Designing a minibinder against a Thiomicrorhabdus HIRAN domain-containing protein

This site on a HIRAN domain-containing protein from an unclassified Thiomicrorhabdus mixes greasy and polar chemistry. Leucines and a tryptophan lie beside a serine, a glutamate and exposed backbone, so a binder must cover nonpolar surface without stranding groups that need hydrogen bonds. Every structure and binding effect described here is computed, not measured.

Target sequence, possibly one domain of the protein: MKRLISFPIKGTFYYSAFLAMQENLISKNTPLIFKLEPDNRYDKNAIQIWLPTTDSSSELGLLLGYVPRSLSKKLNFLFSHNLITDIHVIHCAQQGKLIEVDCQITVNQAWQHYLLLVIQSQWITKWHKLNRLTQRLFGKNKTHR

Starting binder, 78 residues: MDEERRKEILEKMAFYLLRARMSGANRDRVKAILASGEGLEELKSIPDYAREPPSTEPPTAGEINKLNVVRYFLKKLQ

Predicted starting complex, target first:
């Protein structure tokens, strides 16, 4: 079963949402791209939201803004574990200088199964931590997914 | 594309180039082009440095966005 989550893009005033609206580059169902920003000074779970341009096979395009801070931890987890299958514009409107762009994501319902794999991975990680304690004489250190 | 639209796009490109962290020489070239009103093709040759002086740190999302706006408009002026 697929789950839908919708939210307004934050910070649109500071980036290129206004330009994207002026150039008719966004509308309902326009695809968007997430990019993690782990070095964000204010939120280690920050997620950038980009509008790809038509020539952007290797580039991110225009920055529209960020995932709301209230959702950033949850969506960071979902994105990092490949549980988000679709990201697009669900609504856009302009009120003077204010640009409202709402994003909708589709989450893979198999997250329960994926959660079990994450739990198993944590046990494997604990096993490797134990092995690192026994292997400190050899100096080898690896992490598993 | 008419000349008024072309000038508008040029001014938008220059705005984003001036706000990028580029070398002082490149900033002066952009200012000179804006003052003359000529040199659209010269803007295409200006390096898209995110910082001055050059840095080993990756550019911020805001810096990348500003340069991508310039790239978008360059393609439109094609």
């Amino acid at each position: 079963m697929k789950r839908l989550i919708s939210f307004p893009i934050k910070g649109t005033f500071y980036y290129s949402a206004f330009l994207a609206m002026q150039e008719n580059l966004i509308s309902k169902n326009t695809p968007l791209i997430f990019k993690l920003e782990p070095d964000n000074r204010y939120d280690k779970n920050a997620i950038q939201i980009w509008l790809p341009t038509t020539d952007s096979s290797s580039e991110l395009g225009l920055l529209l803004g960020y995932v709301p801070r209230s959702l950033s931890k949850k969506l960071n987890f979902l994105f990092s574990h490949n549980l988000i299958t679709d990201i697009h514009v669900i609504h856009c409107a302009q009120q003077g200088k204010l640009i409202e762009v709402d994003c909708q994501i589709t989450v893979n319902q198999a997250w329960q199964h994926y959660l079990l794999l994450v739990i198993q991975s944590q046990w494997i990680t604990k096993w490797h931590k134990l092995n690192r304690l026994t292997q400190r004489l050899f100096g080898k250190n690896k992490t598993h997914r | 594309m008419d000349e008024e639209r072309r000038k508008e796009i040029l001014e938008k490109m220059a705005f984003y180039l001036l706000r990028a962290r580029m070398s002082g020489a490149n900033r002066d070239r952009v200012k000179a082009i804006l003052a003359s009103g000529e040199g659209l093709e010269e803007l295409k040759s200006i390096p898209d440095y995110a910082r001055e002086p050059p840095s080993t740190e990756p550019p911020t999302a805001g810096e990348i966005n500003k340069l991508n706006v310039v790239r978008y408009f360059l393609k439109k002026l094609q």

The binder meets the target mainly through its fourth helix. Each design adds one mutation to the template, meaning the best binder so far.

Design 1. Binder Phe73, in helix 4, rests against target Leu19. What does F73R do? Prediction: The design binds more weakly, so the template stays. Arg73 finds no steady partner, and binder Arg5 loses its salt bridge to target Glu23. A charged side chain is probably a poor cover for leucine.

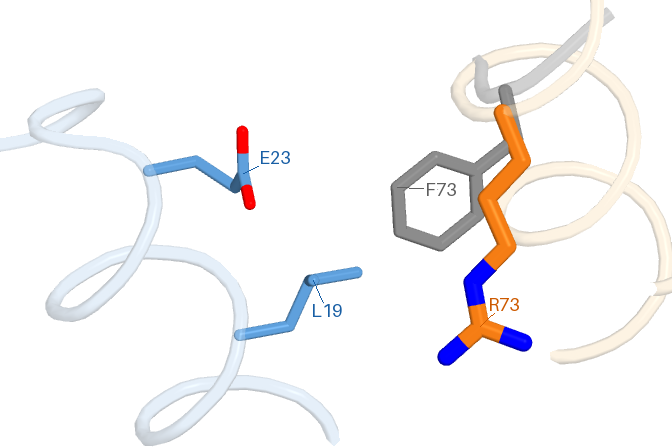
F73R near target Leu19 and Glu23, with the old side chain gray, the new one orange and target residues blue. The close-ups each come from a single predicted structure, whose polar contacts are dashed; a bond that most other predictions lack is treated as absent in the text.

Design 2. Binder Pro47, in helix 3, has no steady contact with the target. How does P47V fare? Prediction: It binds more tightly and becomes the template. Val47 makes no steady contact either, so the interface offers no explanation. Replacing proline restores a backbone NH, which might steady the helix.

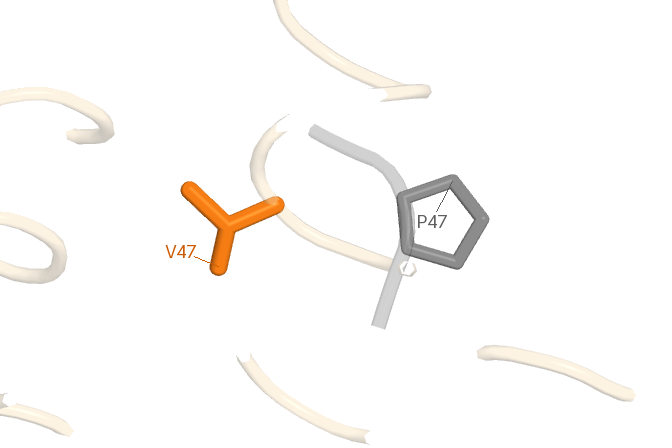
P47V, with the old binder laid onto the new pose and no target residue close enough to draw.

Design 3. Binder Tyr72, in helix 4, hydrogen-bonds to target Glu23 and lies against Glu23 and Leu25. What follows from Y72F? Prediction: Binding is about the same, and tyrosine is kept. Phe72 lacks the hydrogen bond but holds both packing contacts and adds target Thr53, which may compensate in this template.

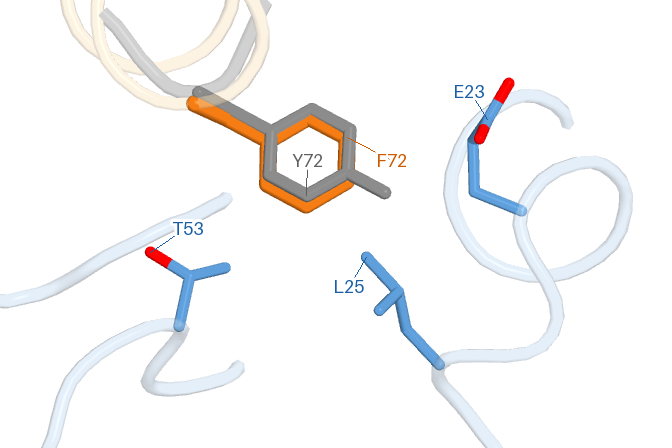
Y72F beside target Glu23, Leu25 and Thr53.

Design 4. Binder Ile64, in helix 4, leans on target Trp50. What is the effect of I64W? Prediction: Binding is weaker, and Ile64 stays. The new tryptophan only grazes Trp50, suggesting that its rigid ring cannot settle where the compact isoleucine fits.

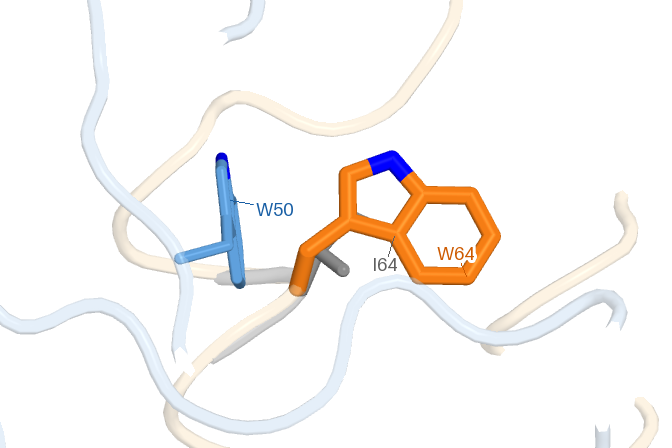
I64W beside target Trp50.

Design 5. Binder Ala61, in helix 4, touches target Gln48. What happens with A61L? Prediction: The design binds far more weakly and is dropped. Leu61 reaches target Gln48, Trp50 and Leu63, but binder Ile64 and Asn65 both lose contact with Trp50. The added bulk seems to push its neighbors off that ring.

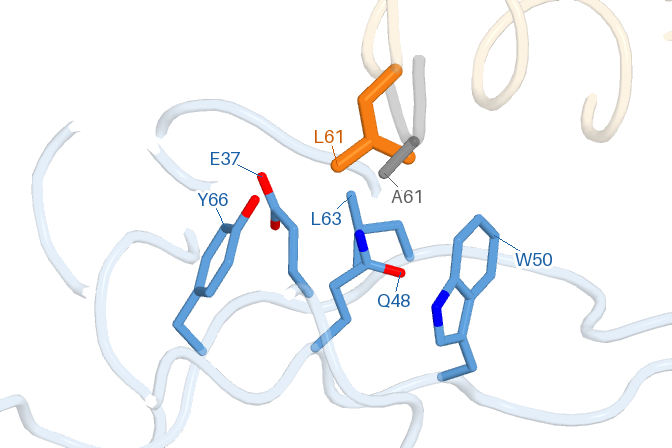
A61L among target Glu37, Gln48, Trp50, Leu63 and Tyr66.

Design 6. In the current template, binder Phe73 contacts target Leu19 and Glu23. How does F73Y compare? Prediction: It binds about as tightly, leaving the template unchanged. Tyr73 keeps the Leu19 contact, though not the one with Glu23. A six-membered ring on the leucine may be what counts.

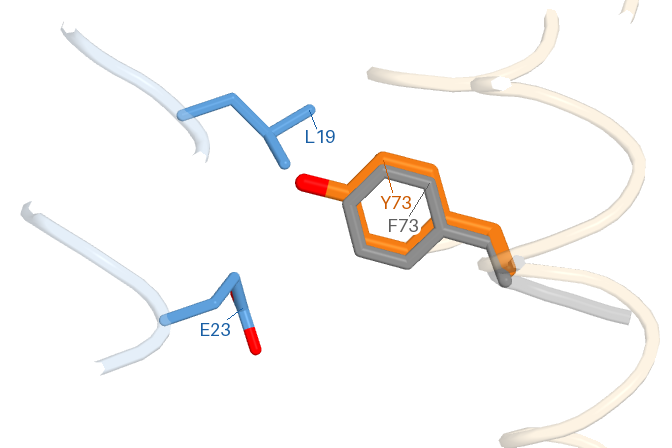
F73Y near target Leu19 and Glu23.

Design 7. Binder Val30, in helix 2, makes no lasting target contact. What comes of V30A? Prediction: Binding is tighter, and this design, carrying both P47V and V30A, becomes the template. Ala30 also has no steady target partner, so contacts do not account for the gain. Alanine favors helices more than valine does, which could help the fold.

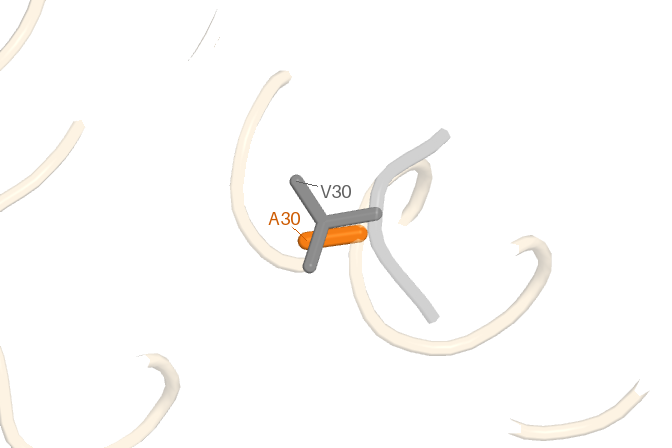
V30A, with no target residue close enough to draw.

Design 8. With Ala30 in place, binder Tyr72 still hydrogen-bonds to target Glu23 and touches Glu23 and Leu25. What does Y72F do in this template? Prediction: It binds far more weakly, so Tyr72 remains. Phe72 contacts target Leu19, Glu23 and Leu25. In helix 1, binder Tyr16 now meets target Phe18 and Leu19, and binder Arg19 meets Phe18, suggesting a shifted pose. Design 3 lacks the same hydrogen bond without penalty, so the hydroxyl's value apparently depends on the rest of the binder.

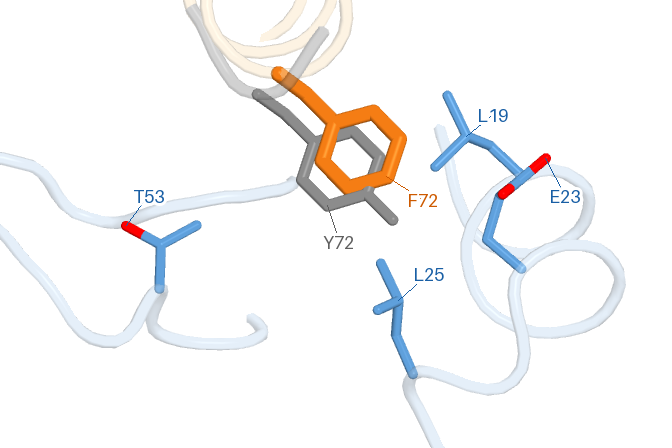
Y72F among target Leu19, Glu23, Leu25 and Thr53.

Design 9. Binder Val69, in helix 4, sits against target Leu19 and Leu62. How does V69Y turn out? Prediction: Much weaker binding rules it out as a template. Tyr69 touches Leu19 but loses Leu62, probably because the ring is too large for the space by the two leucines.

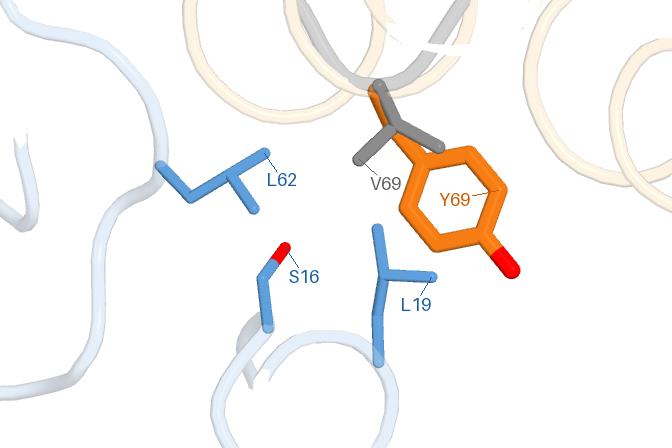
V69Y near target Ser16, Leu19 and Leu62.

Design 10. Binder Phe15, in helix 1, has no stable contact with the target. What is the result of F15Y? Prediction: Binding is essentially unchanged, and Phe15 is retained. The new tyrosine makes no stable contact either, so its hydroxyl presumably has little to influence.

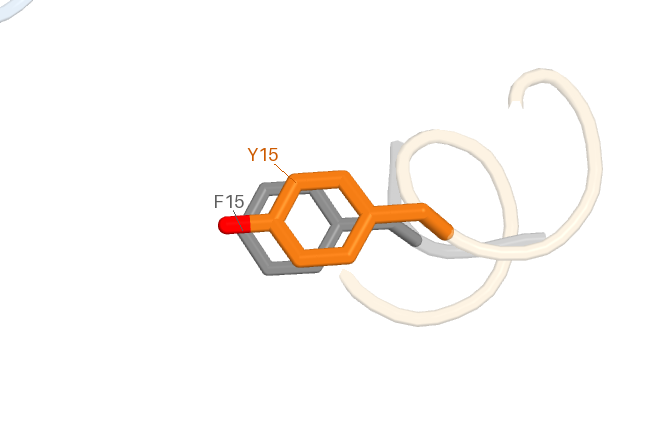
F15Y, with no target residue near enough to show.

Design 11. Binder Asn65, in helix 4, hydrogen-bonds to target Ser16 and the Leu63 backbone while nestling against Trp50 and Leu63. What does N65H bring? Prediction: The design binds far more weakly and is set aside. His65 trades all those interactions for contact with target Tyr15, while binder Tyr72 picks up target Thr53. The ring probably cannot reproduce the small amide's hydrogen-bonding geometry.

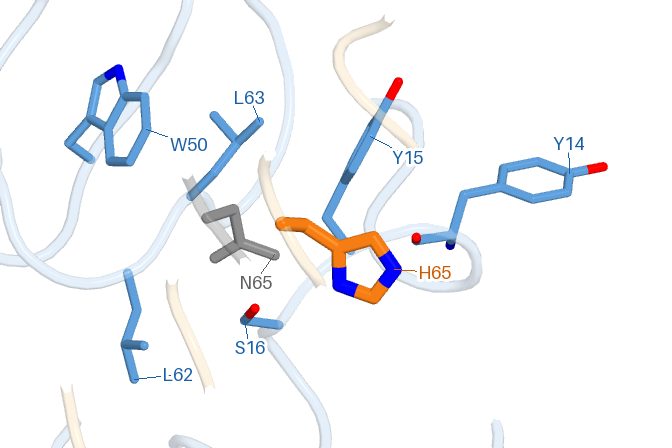
N65H among target Tyr15, Ser16, Trp50 and Leu63.

Design 12. Binder Asn68, in helix 4, lies against target Gly61 and hydrogen-bonds to its backbone. How does N68D perform? Prediction: It binds much more weakly, and Asn68 stays. The complex cannot be placed with confidence, so no new contacts can be trusted. Aspartate has asparagine's shape but no side-chain hydrogen donor, a likely handicap if the partner is a backbone carbonyl.

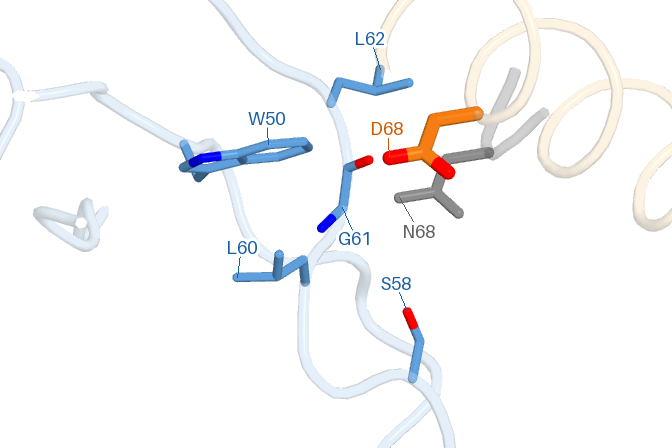
N68D near target Leu60, Gly61 and Leu62.

Design 13. Binder Val69 still contacts target Leu19 and Leu62. What is the outcome of V69A? Prediction: Binding is comparable, and the template keeps valine. Ala69 only brushes the two leucines, while binder Tyr16 gains contact with Leu19 and may offset the loss. Together with design 9, this suggests that the position tolerates shrinking better than growing.

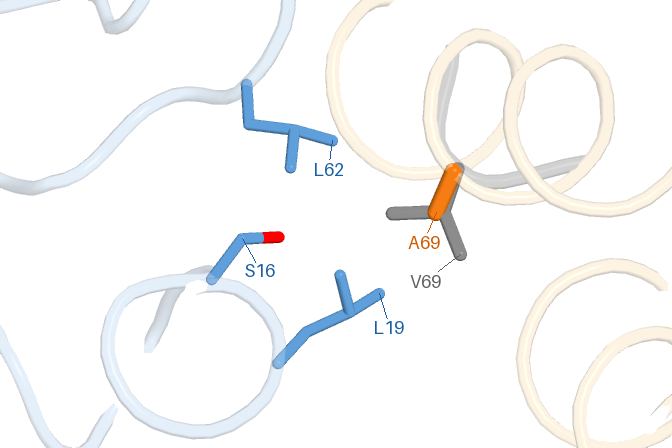
V69A near target Ser16, Leu19 and Leu62.

Design 14. Binder Lys12, in helix 1, makes only glancing contact with target Gln22 and Glu23. What follows from K12R? Prediction: The design binds far more weakly and is not carried forward. Arg12 forms a salt bridge to Glu23, but binder Lys76 loses its own. Binder Phe15 and Tyr16 gain contact with target Phe18, and Tyr16 with Leu19. Arginine may compete for the glutamate and draw the binder into a poorer pose.

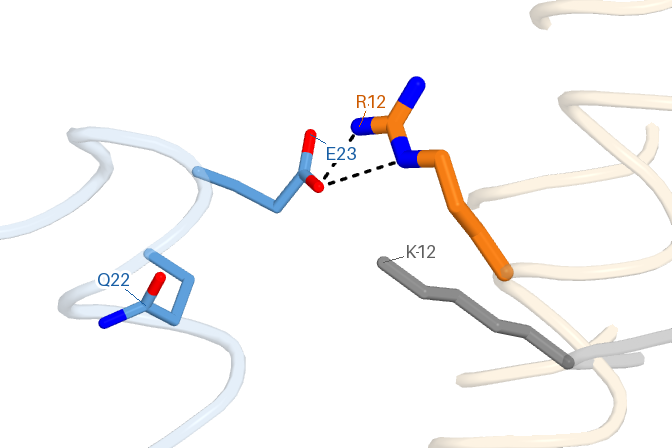
K12R beside target Gln22 and Glu23.

Design 15. Binder Phe73 continues to rest on target Leu19 and Glu23. How does F73W fare? Prediction: It binds more weakly, so phenylalanine stays. Trp73 keeps both contacts, and binder Tyr72 gains one with Leu19. The contacts do not explain the loss, though the larger ring may fit less comfortably.

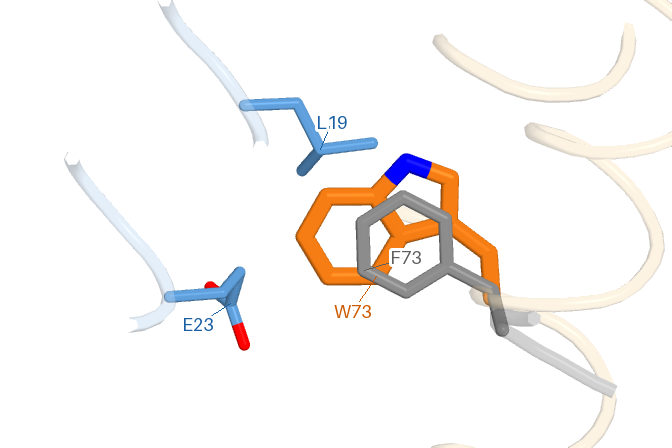
F73W near target Leu19 and Glu23.

Design 16. Binder Ala61 still sits against target Gln48. What happens with A61H? Prediction: Binding is far weaker, and the template stands. No reliable arrangement of the complex emerges. Since leucine also does badly here, crowding is the likely shared cause.

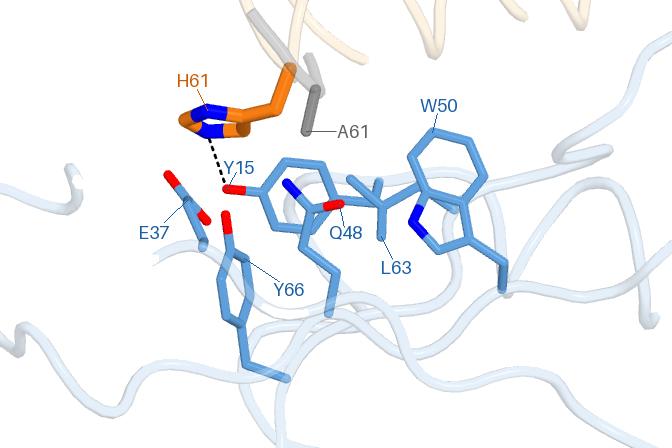
A61H among target Tyr15, Glu37, Gln48, Trp50, Leu63 and Tyr66.

The best overall is design 7, which carries P47V and V30A. It is predicted to bind more tightly than the starting binder, with a confidently modelled interface.

Final binder: MDEERRKEILEKMAFYLLRARMSGANRDRAKAILASGEGLEELKSIVDYAREPPSTEPPTAGEINKLNVVRYFLKKLQ

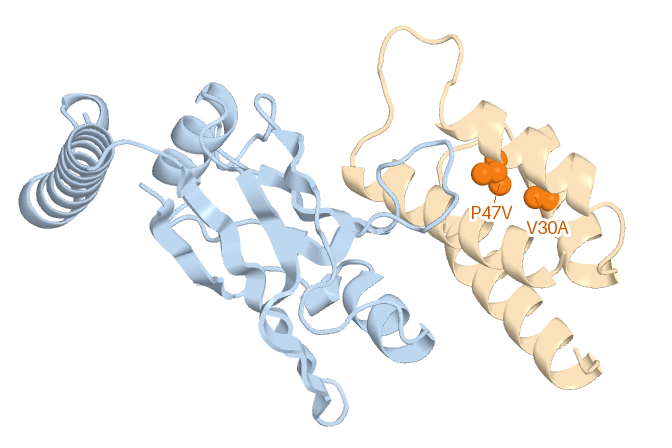
The final complex, with the target pale blue, the binder pale orange and the side chains that differ from the start as orange spheres.

The predictions favor a binder that lays one closely fitted helix across this site. At one end, they favor tiny Ala61 against target Gln48 and compact, nonpolar Ile64 on target Trp50. In the middle, they favor neutral amides: Asn65 for target Ser16 and the Leu63 backbone, and Asn68 for the Gly61 backbone. Binder position 69 suits valine or alanine beside target Leu19 and Leu62, and position 73 suits phenylalanine or tyrosine over Leu19. Target Glu23 takes a hydrogen bond from binder Tyr72, the safer choice across templates, and a salt bridge from binder Lys76.

The predictions disfavor extra bulk at binder positions 61, 64, 69 and 73, histidine at 65, aspartate at 68, and arginine at 12 or 73. New contacts often accompany weaker predicted binding, and both gains come from positions with no steady target contact. The favored course is to preserve the binding face and explore the helices that support it.